# A helical minibinder against a TetR-like C-terminal domain

A lone tryptophan sits among leucines, isoleucines and phenylalanines at this site, with several arginines nearby. The target is a TetR-like C-terminal domain-containing protein from Paenibacillaceae, and the binder is a three-helix miniprotein of 77 residues. Nothing here has been assayed: the structures and all effects on binding are model predictions.

Target sequence: MPTQIIVGEKSPDGIRDAAILTLGAGKIMRSLMAEAQFDDGFARIFRERFISSRRETLIALLQRGAARGELPKDADLELLADLCYGPIWYRLLNGHAPLDEPFVQAITARILRN

Starting binder: DSLKFKIELFLYFFFFDLRLASAAERMAENGFSLAEILEALAEASDALEETVDKIESEDELEEAAEEAIDKLEEEYQ

A model of the two together, with the target as the first chain:
């Protein structure tokens, strides 16, 4: 499936290459999310198998960062995790802007700003 | 700054999930249901997620991603 967004040329890093993550590359993932909106059983499995484990792992990472003083000890880690994933899902589902390395870096910079 | 790198690396896992989903497009063409596709993607992604704390570079992430994609394609081609 061809990509709609070109980040690099013949040397894509694969996993970070936004060209792989265009509307075409994300079609199946958007379909899974759409199905989850209409089928409660599917939604539960989608959340359990795909959303919750990743979110928990990210929160654990943030907890360790807070323990090291890299985040405020009273930071709302659940909110920070949602602020990491929310913008990515929004762009993926709506398709209005690229999913690329600068965007990930911008999200991370905002999360770490005190 | 290990936290910054780890957050960015972990968000790149979402890009990997999209890449796995694109590789699973053949499953949809072959009549697999969205539920079957979800289970296949979740299984392929779980192994990579378990290693996220041990991945120290983008190259290591790409190697793990390629292995996961190869296994998915091999099982459901």
């Amino acid at each position: 499936m061809p990509t709609q967004i070109i980040v690099g040329e013949k040397s894509p890093d694969g996993i970070r290459d936004a060209a792989i993550l265009t509307l075409g590359a994300g079609k199946i993932m958007r379909s899974l999310m759409a199905e989850a909106q209409f089928d409660d059983g599917f939604a539960r499995i989608f959340r359990e198998r795909f959303i919750s484990s990743r979110r928990e792992t990210l929160i654990a990472l943030l907890q360790r960062g807070a323990a090291r003083g890299e985040l405020p000890k009273d930071a709302d880690l659940e909110l920070l995790a949602d602020l990491c994933y929310g913008p990515i899902w929004y762009r993926l589902l709506n398709g209005h802007a690229p999913l690329d390395e600068p965007f990930v870096q911008a999200i991370t910079a905002r999360i770490l700003r005190n | 700054d290990s936290l910054k790198f780890k957050i960015e690396l972990f968000l790149y896992f979402f890009f990997f999930d999209l890449r796995l989903a694109s590789a699973a497009e053949r499953m949809a063409e072959n009549g697999f249901s969205l539920a079957e596709i979800l289970e296949a993607l979740a299984e392929a992604s779980d192994a990579l997620e378990e290693t996220v704390d041990k991945i120290e570079s983008e190259d290591e992430l790409e190697e793990a991603a390629e292995e996961a994609i190869d296994k998915l394609e091999e099982e459901y081609q």

Binder helix 1 runs across the site, where its F14 meets the tryptophan, target W89. Helix 2 lies along the target's F42 to T57 stretch, and helix 3 reaches target G14, I15 and R16. Each mutant is compared with the baseline, the best design up to that point. Edits always refer to binder residues.

## Around target R49 and R54

E39L, in helix 2, leaves the design about level with the baseline by the score. Binder E39 forms a salt bridge with target R49, whereas the leucine only grazes R49 and I45. Binder F16 also loses touch with target I15. The salt bridge appears to be dispensable, perhaps because binder D46 also pairs with R49. The starting design remains the baseline.

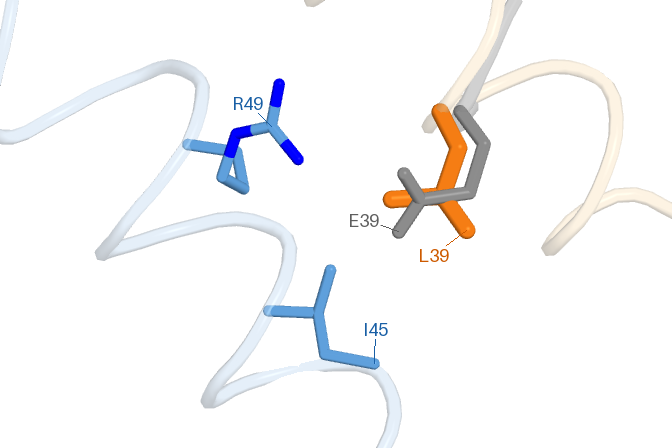
E39L beside target I45 and R49, with the old side chain in gray, the new one in orange and target residues in blue. Throughout, dashed lines are the polar contacts of just the one model drawn; the description keeps to bonds found in a majority of the models.

The calculation disfavors D17F, in helix 1. Binder D17 rests against target F50 and forms a salt bridge with R54. The phenylalanine touches both and reaches M29, but it cannot pair with a charge. Nearby, binder L18 loses target M29 and L92, and the contact with target I28 passes from binder A21 to A24. The likely cost is the lost charge pair together with a bulky ring that unsettles its neighbors, and the edit is dropped.

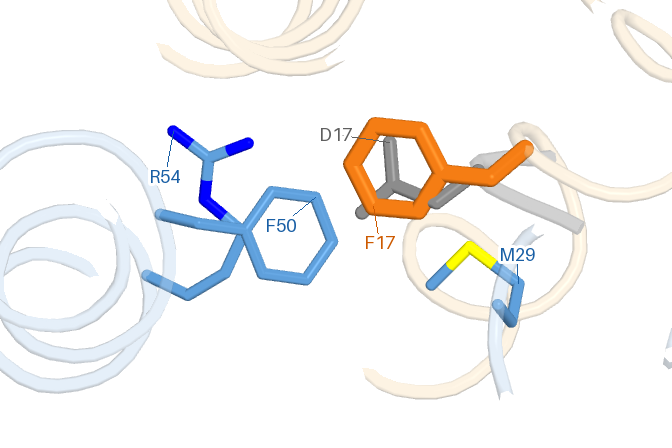
D17F with target M29, F50 and R54.

## Around target I15, R16 and L21

F15M, also in helix 1, makes little difference to the score. The ring of binder F15 lies among target L21, L99, D100 and V104, and methionine retains only L99. The shorter set of contacts does not explain the even result, although a long, flexible hydrophobic chain may be a passable substitute for the ring. The baseline keeps F15.

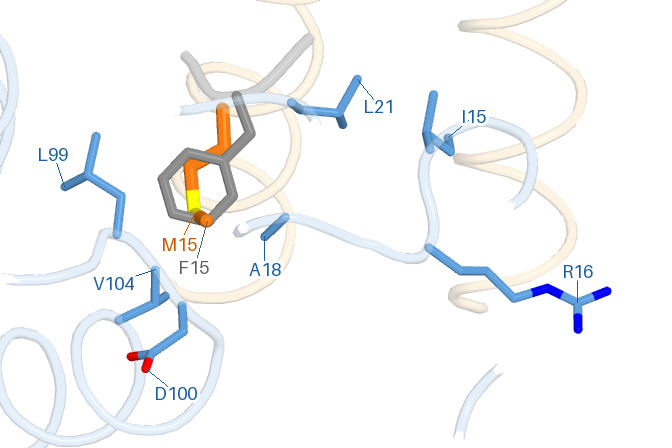
F15M with surrounding target residues, including L21, L99, D100 and V104.

With E58V, in helix 3, the design is far superior by the score. Binder E58 lies against target R16 and forms a salt bridge with it, but this also puts its negative charge close to target E101. Valine gives up both interactions and only brushes target I15. Elsewhere, binder F15 gains target I88 and binder D46 gains a salt bridge with R54, while binder F14 loses L92.

Since the valine itself touches so little, the gain plausibly comes from removing the repulsion with E101, with possible help from the shifted contacts. A salt bridge can be a poor bargain when it holds a carboxylate next to another one. E58V is carried forward as the new baseline.

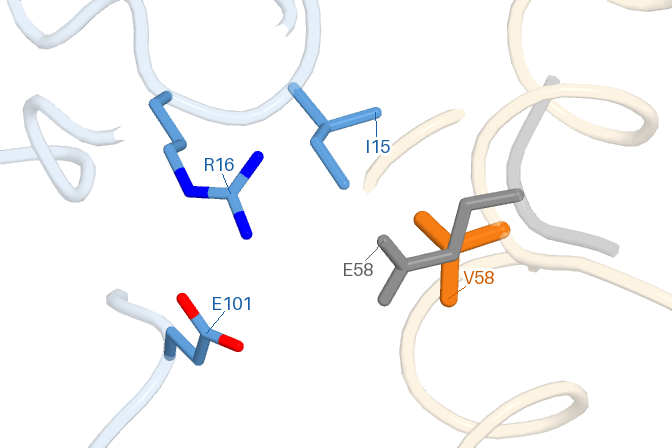
E58V with target I15, R16 and E101.

The helix 1 mutant L18M is inferior by the score. Binder L18 sits among target L21, M29 and L92, an entirely nonpolar group. Methionine keeps L21 and L92 but trades M29 for L99. Both side chains are hydrophobic, so shape is the more probable cause: the branched leucine may fill this space better, and it has less flexibility to lose on binding. L18 stays.

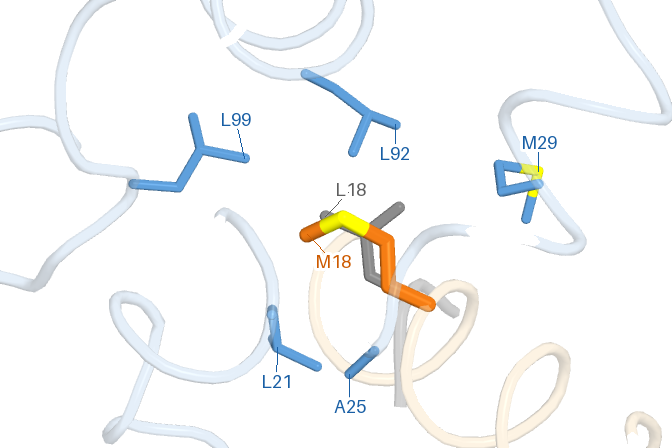
L18M with target L21, A25, M29, L92 and L99.

One position along, R19Y is disfavored by the calculation. Binder R19 lies against target G14, in a loop, and the tyrosine leaves it for target I5 and L21. Those new hydrophobic contacts bring no net benefit. A flexible, charged chain may suit the loop better than a rigid ring, but the contacts offer no firm explanation, and the baseline is unchanged.

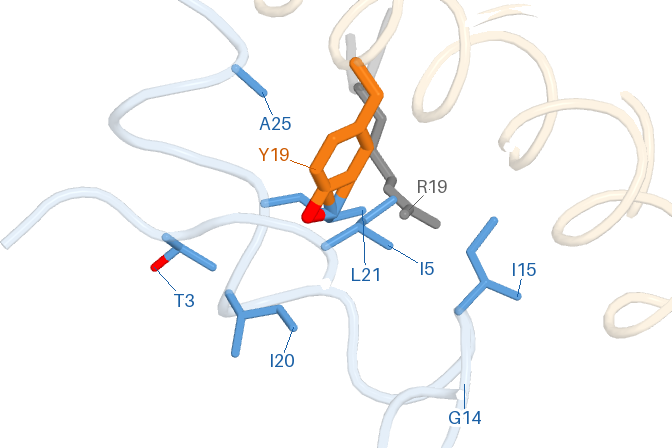
R19Y with nearby target residues, including I5, G14, I15 and L21.

## Across binder helices 1 and 2

F10Y, in helix 1, is superior to the baseline by the score. Binder F10 touches target R54, T57, L58 and Y85, while the tyrosine keeps T57, leaves the others and picks up L61. Binder L11 now reaches target Y85, and binder F15 reaches target I15.

The added hydroxyl makes no hydrogen bond to the target, so the advantage is hard to assign. One possibility is that the more polar ring settles in a different position and lets the neighboring side chains fit more closely. The baseline now carries both E58V and F10Y.

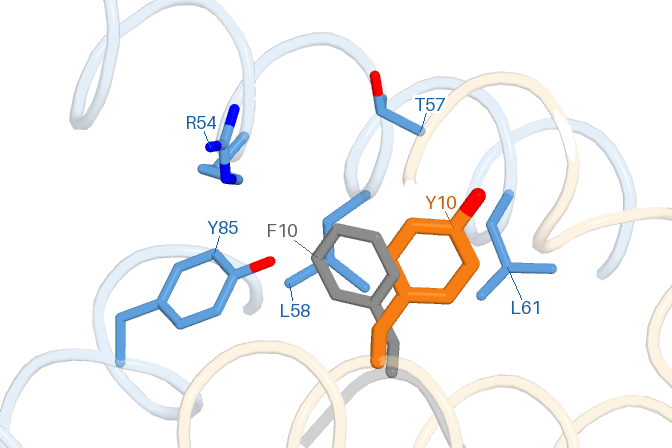
F10Y with target R54, T57, L58, L61 and Y85.

The calculation has no clear preference between the helix 2 mutant L41F and the baseline. Binder L41 touches target F50, and phenylalanine adds M29. Binder F14 gains target F50 and L92, and binder F15 gains L21. Against that, binder Y12 and F15 both lose target R16, and Y12 loses its hydrogen bond to E101. There seems to be room for a ring here, but the gains and losses may cancel, and L41 is kept.

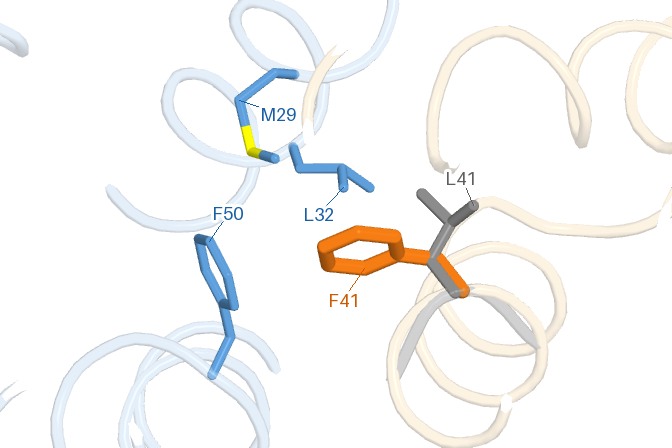
L41F with target M29, L32 and F50.

A24Y, in helix 1, gives a design that is inferior by the score. Neither the alanine nor the tyrosine makes a lasting contact with the target, so any effect is presumably indirect. Binder E25 gains a salt bridge with target K27 and binder L38 gains L32, while binder A21 loses M29 and binder Y12 and F15 lose R16. The large ring may shift the binder without adding interface of its own. It is not retained.

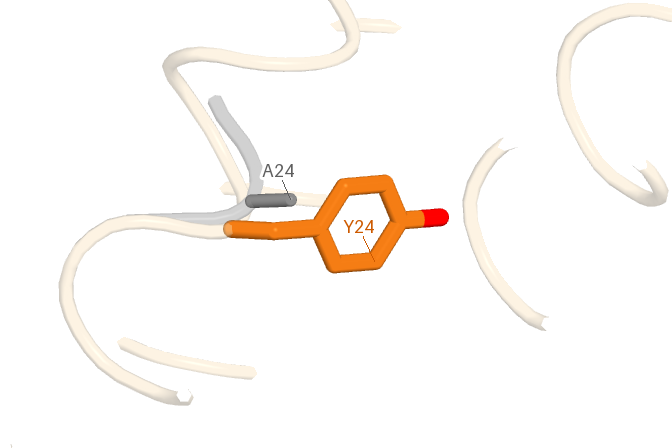
A24Y, with no target residue close enough to be drawn.

Back at position 15, F15I is disfavored by the calculation. In this baseline, binder F15 reaches target I15, R16, A18, I88, L99, D100 and V104. Isoleucine touches only target A19 and L99. Binder Y12 also loses target R16 and its hydrogen bond to E101, and binder D59 loses a salt bridge with R16.

Methionine, tried on an earlier baseline, also sheds contacts yet holds level, so lost contacts alone are an incomplete explanation. Isoleucine is shorter and branches next to the backbone, which may suit both the pocket and the helix less well. F15 remains.

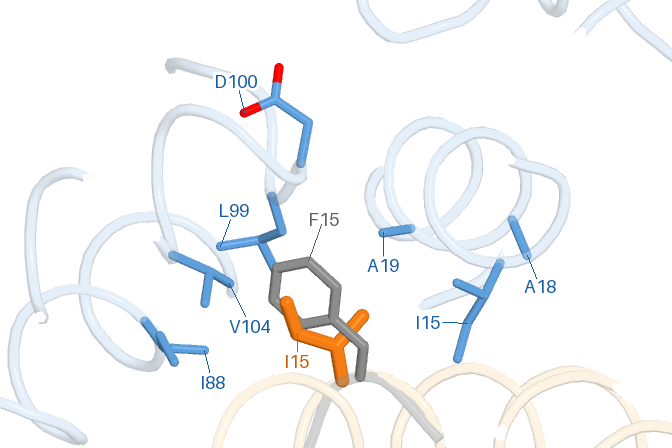
F15I with target I15, A18, A19, I88, L99, D100 and V104.

E39Q, in helix 2, is neither superior nor inferior by the score. Glutamine has nearly the shape of glutamate without the charge, and the salt bridge with target R49 fades to a glancing contact. Binder F15 also loses target I15. Taken with E39L, this suggests that the charge at position 39 contributes little to predicted binding. The baseline keeps E39.

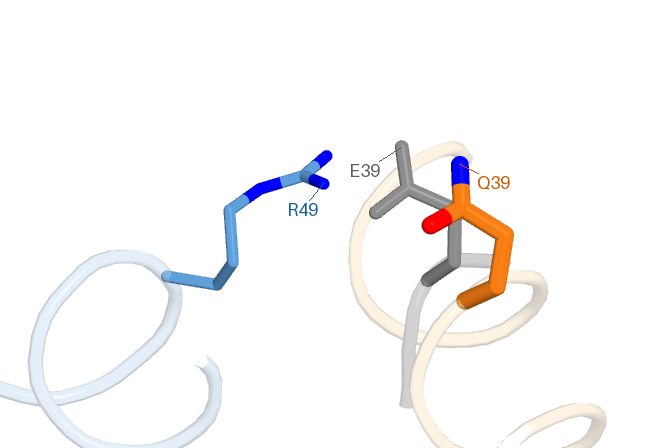
E39Q beside target R49.

The calculation strongly disfavors L11Y, in helix 1. Binder L11 is nested among target C84, Y85, I88, V104 and I107. Tyrosine keeps all of these but Y85 and forms a hydrogen bond with the backbone of C84. Further hydrogen bonds appear from binder S2 to target R68 and from binder Y10 to the backbone of R54. However, binder Y12 comes away from target E101, and binder F15 from I88.

The pocket is probably too tight and too nonpolar for tyrosine, and the extra hydrogen bonds do not compensate. The edit is discarded.

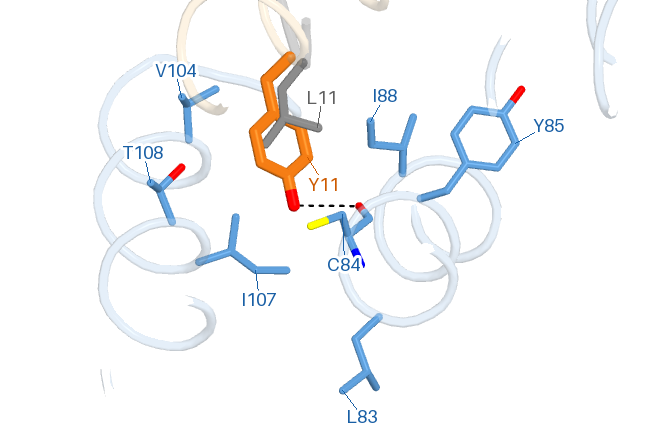
L11Y with surrounding target residues, including C84, Y85, I88, V104 and I107.

Next door, Y12Q is inferior by the score. Binder Y12 spans target I15, R16, E101 and V104 and makes a hydrogen bond to E101. Glutamine holds on to V104 alone. Binder L11 loses target I107 and binder F15 loses R16 and I88, although binder E8, F14 and L38 pick up contacts. Tyrosine seems to suit this mixed surface because it offers a broad ring to the nonpolar parts and a hydroxyl to the carboxylate. Y12 stays.

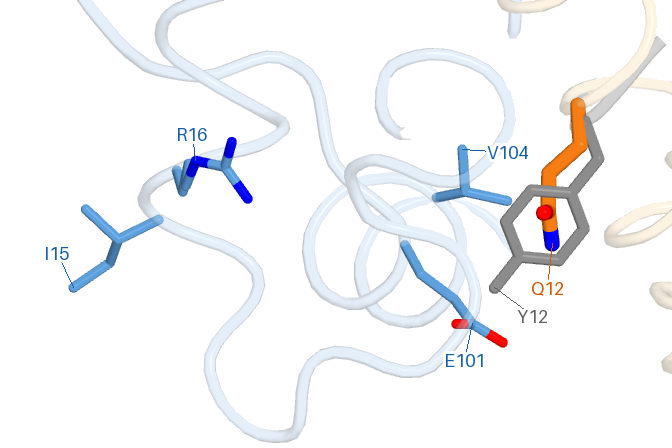
Y12Q with target I15, R16, E101 and V104.

## Along binder helix 2

By the score, L38Y is far inferior to the baseline. Binder L38 fits against target F42, I45, F46 and F50. Tyrosine keeps these contacts, adds R49 and forms a hydrogen bond with the backbone of I45. Around it, binder L34 and A35 lose target F42, and binder L41 loses F50. The larger side chain appears to wedge helix 2 away from the aromatic patch, gaining contacts at its neighbors' expense. L38 is kept.

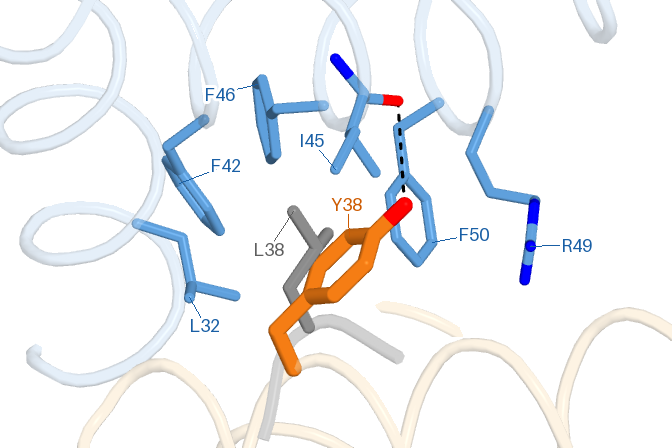
L38Y with target L32, F42, I45, F46, R49 and F50.

D53N is disfavored by the calculation. Binder D53, which forms a salt bridge with target R64 in the starting design, only skims that residue in this baseline. Asparagine has no persistent target contact. Binder F15 loses target R16 and A18, while binder L38 gains L32 and binder V58 gains target I15. The aspartate may supply a longer-range attraction to R64, though so faint a contact leaves the cause uncertain. The baseline is unchanged.

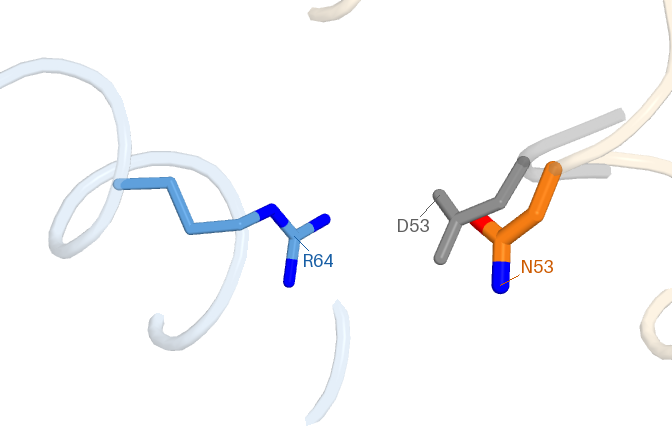
D53N near target R64.

The L34K mutant comes out inferior by the score. Binder L34 lies against target S31, L32, E35 and F42. Lysine still touches L32 and F42, and it adds a hydrogen bond to S31 and a salt bridge with E35. Farther off, binder L11 loses target I107 and binder F15 loses R16 and A18, with gains at binder E8, Y10 and F15. The new polar bonds may not repay the cost of drawing a charge partly out of water and giving up leucine's hydrophobic fit. The edit is dropped.

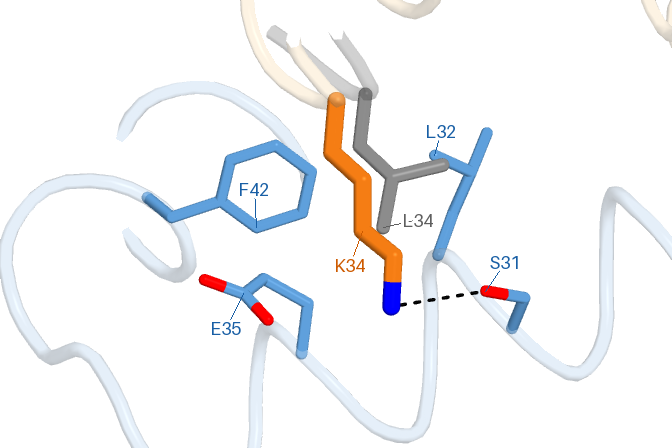
L34K with target S31, L32, E35 and F42.

## The interface as a whole

The best design carries E58V and F10Y. It is far superior to the starting design by the score, and its interface is predicted with confidence.

Final binder: DSLKFKIELYLYFFFFDLRLASAAERMAENGFSLAEILEALAEASDALEETVDKIESVDELEEAAEEAIDKLEEEYQ

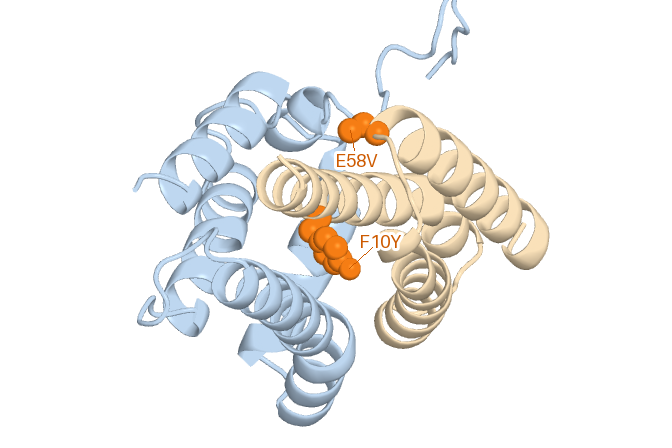
The final complex, with the target in pale blue, the binder in pale orange and the side chains that differ from the start as orange spheres.

The predictions favor a hydrophobic core whose side chains match the available space. On the binder, that means leucine at 11 against target C84, Y85 and I88, at 18 against L21, M29 and L92, at 34 against L32 and F42, and at 38 against F42, I45 and F46. Position 15 suits phenylalanine, with methionine tolerated on the starting design and isoleucine disfavored later. Binder L3, I7 and F14 also line the modelled interface, but no edit tests them.

Where the target surface mixes polar and nonpolar groups, the calculation favors tyrosine at binder position 10, near target T57 and L61, and at 12, near E101. It prefers to keep binder D17 opposite target R54, D53 near R64 and R19 beside the G14 loop. At binder position 58, close to target E101, it strongly prefers uncharged valine to glutamate. Positions 39 and 41 tolerate the changes tried.

The predictions argue most strongly against that glutamate at 58 and against tyrosine in the leucine pockets at 11 and 38. They also disfavor large rings at 17, 19 and 24 and lysine at 34. For this target, they favor preserving the fit of the hydrophobic core over adding a hydrogen bond or salt bridge that disturbs it.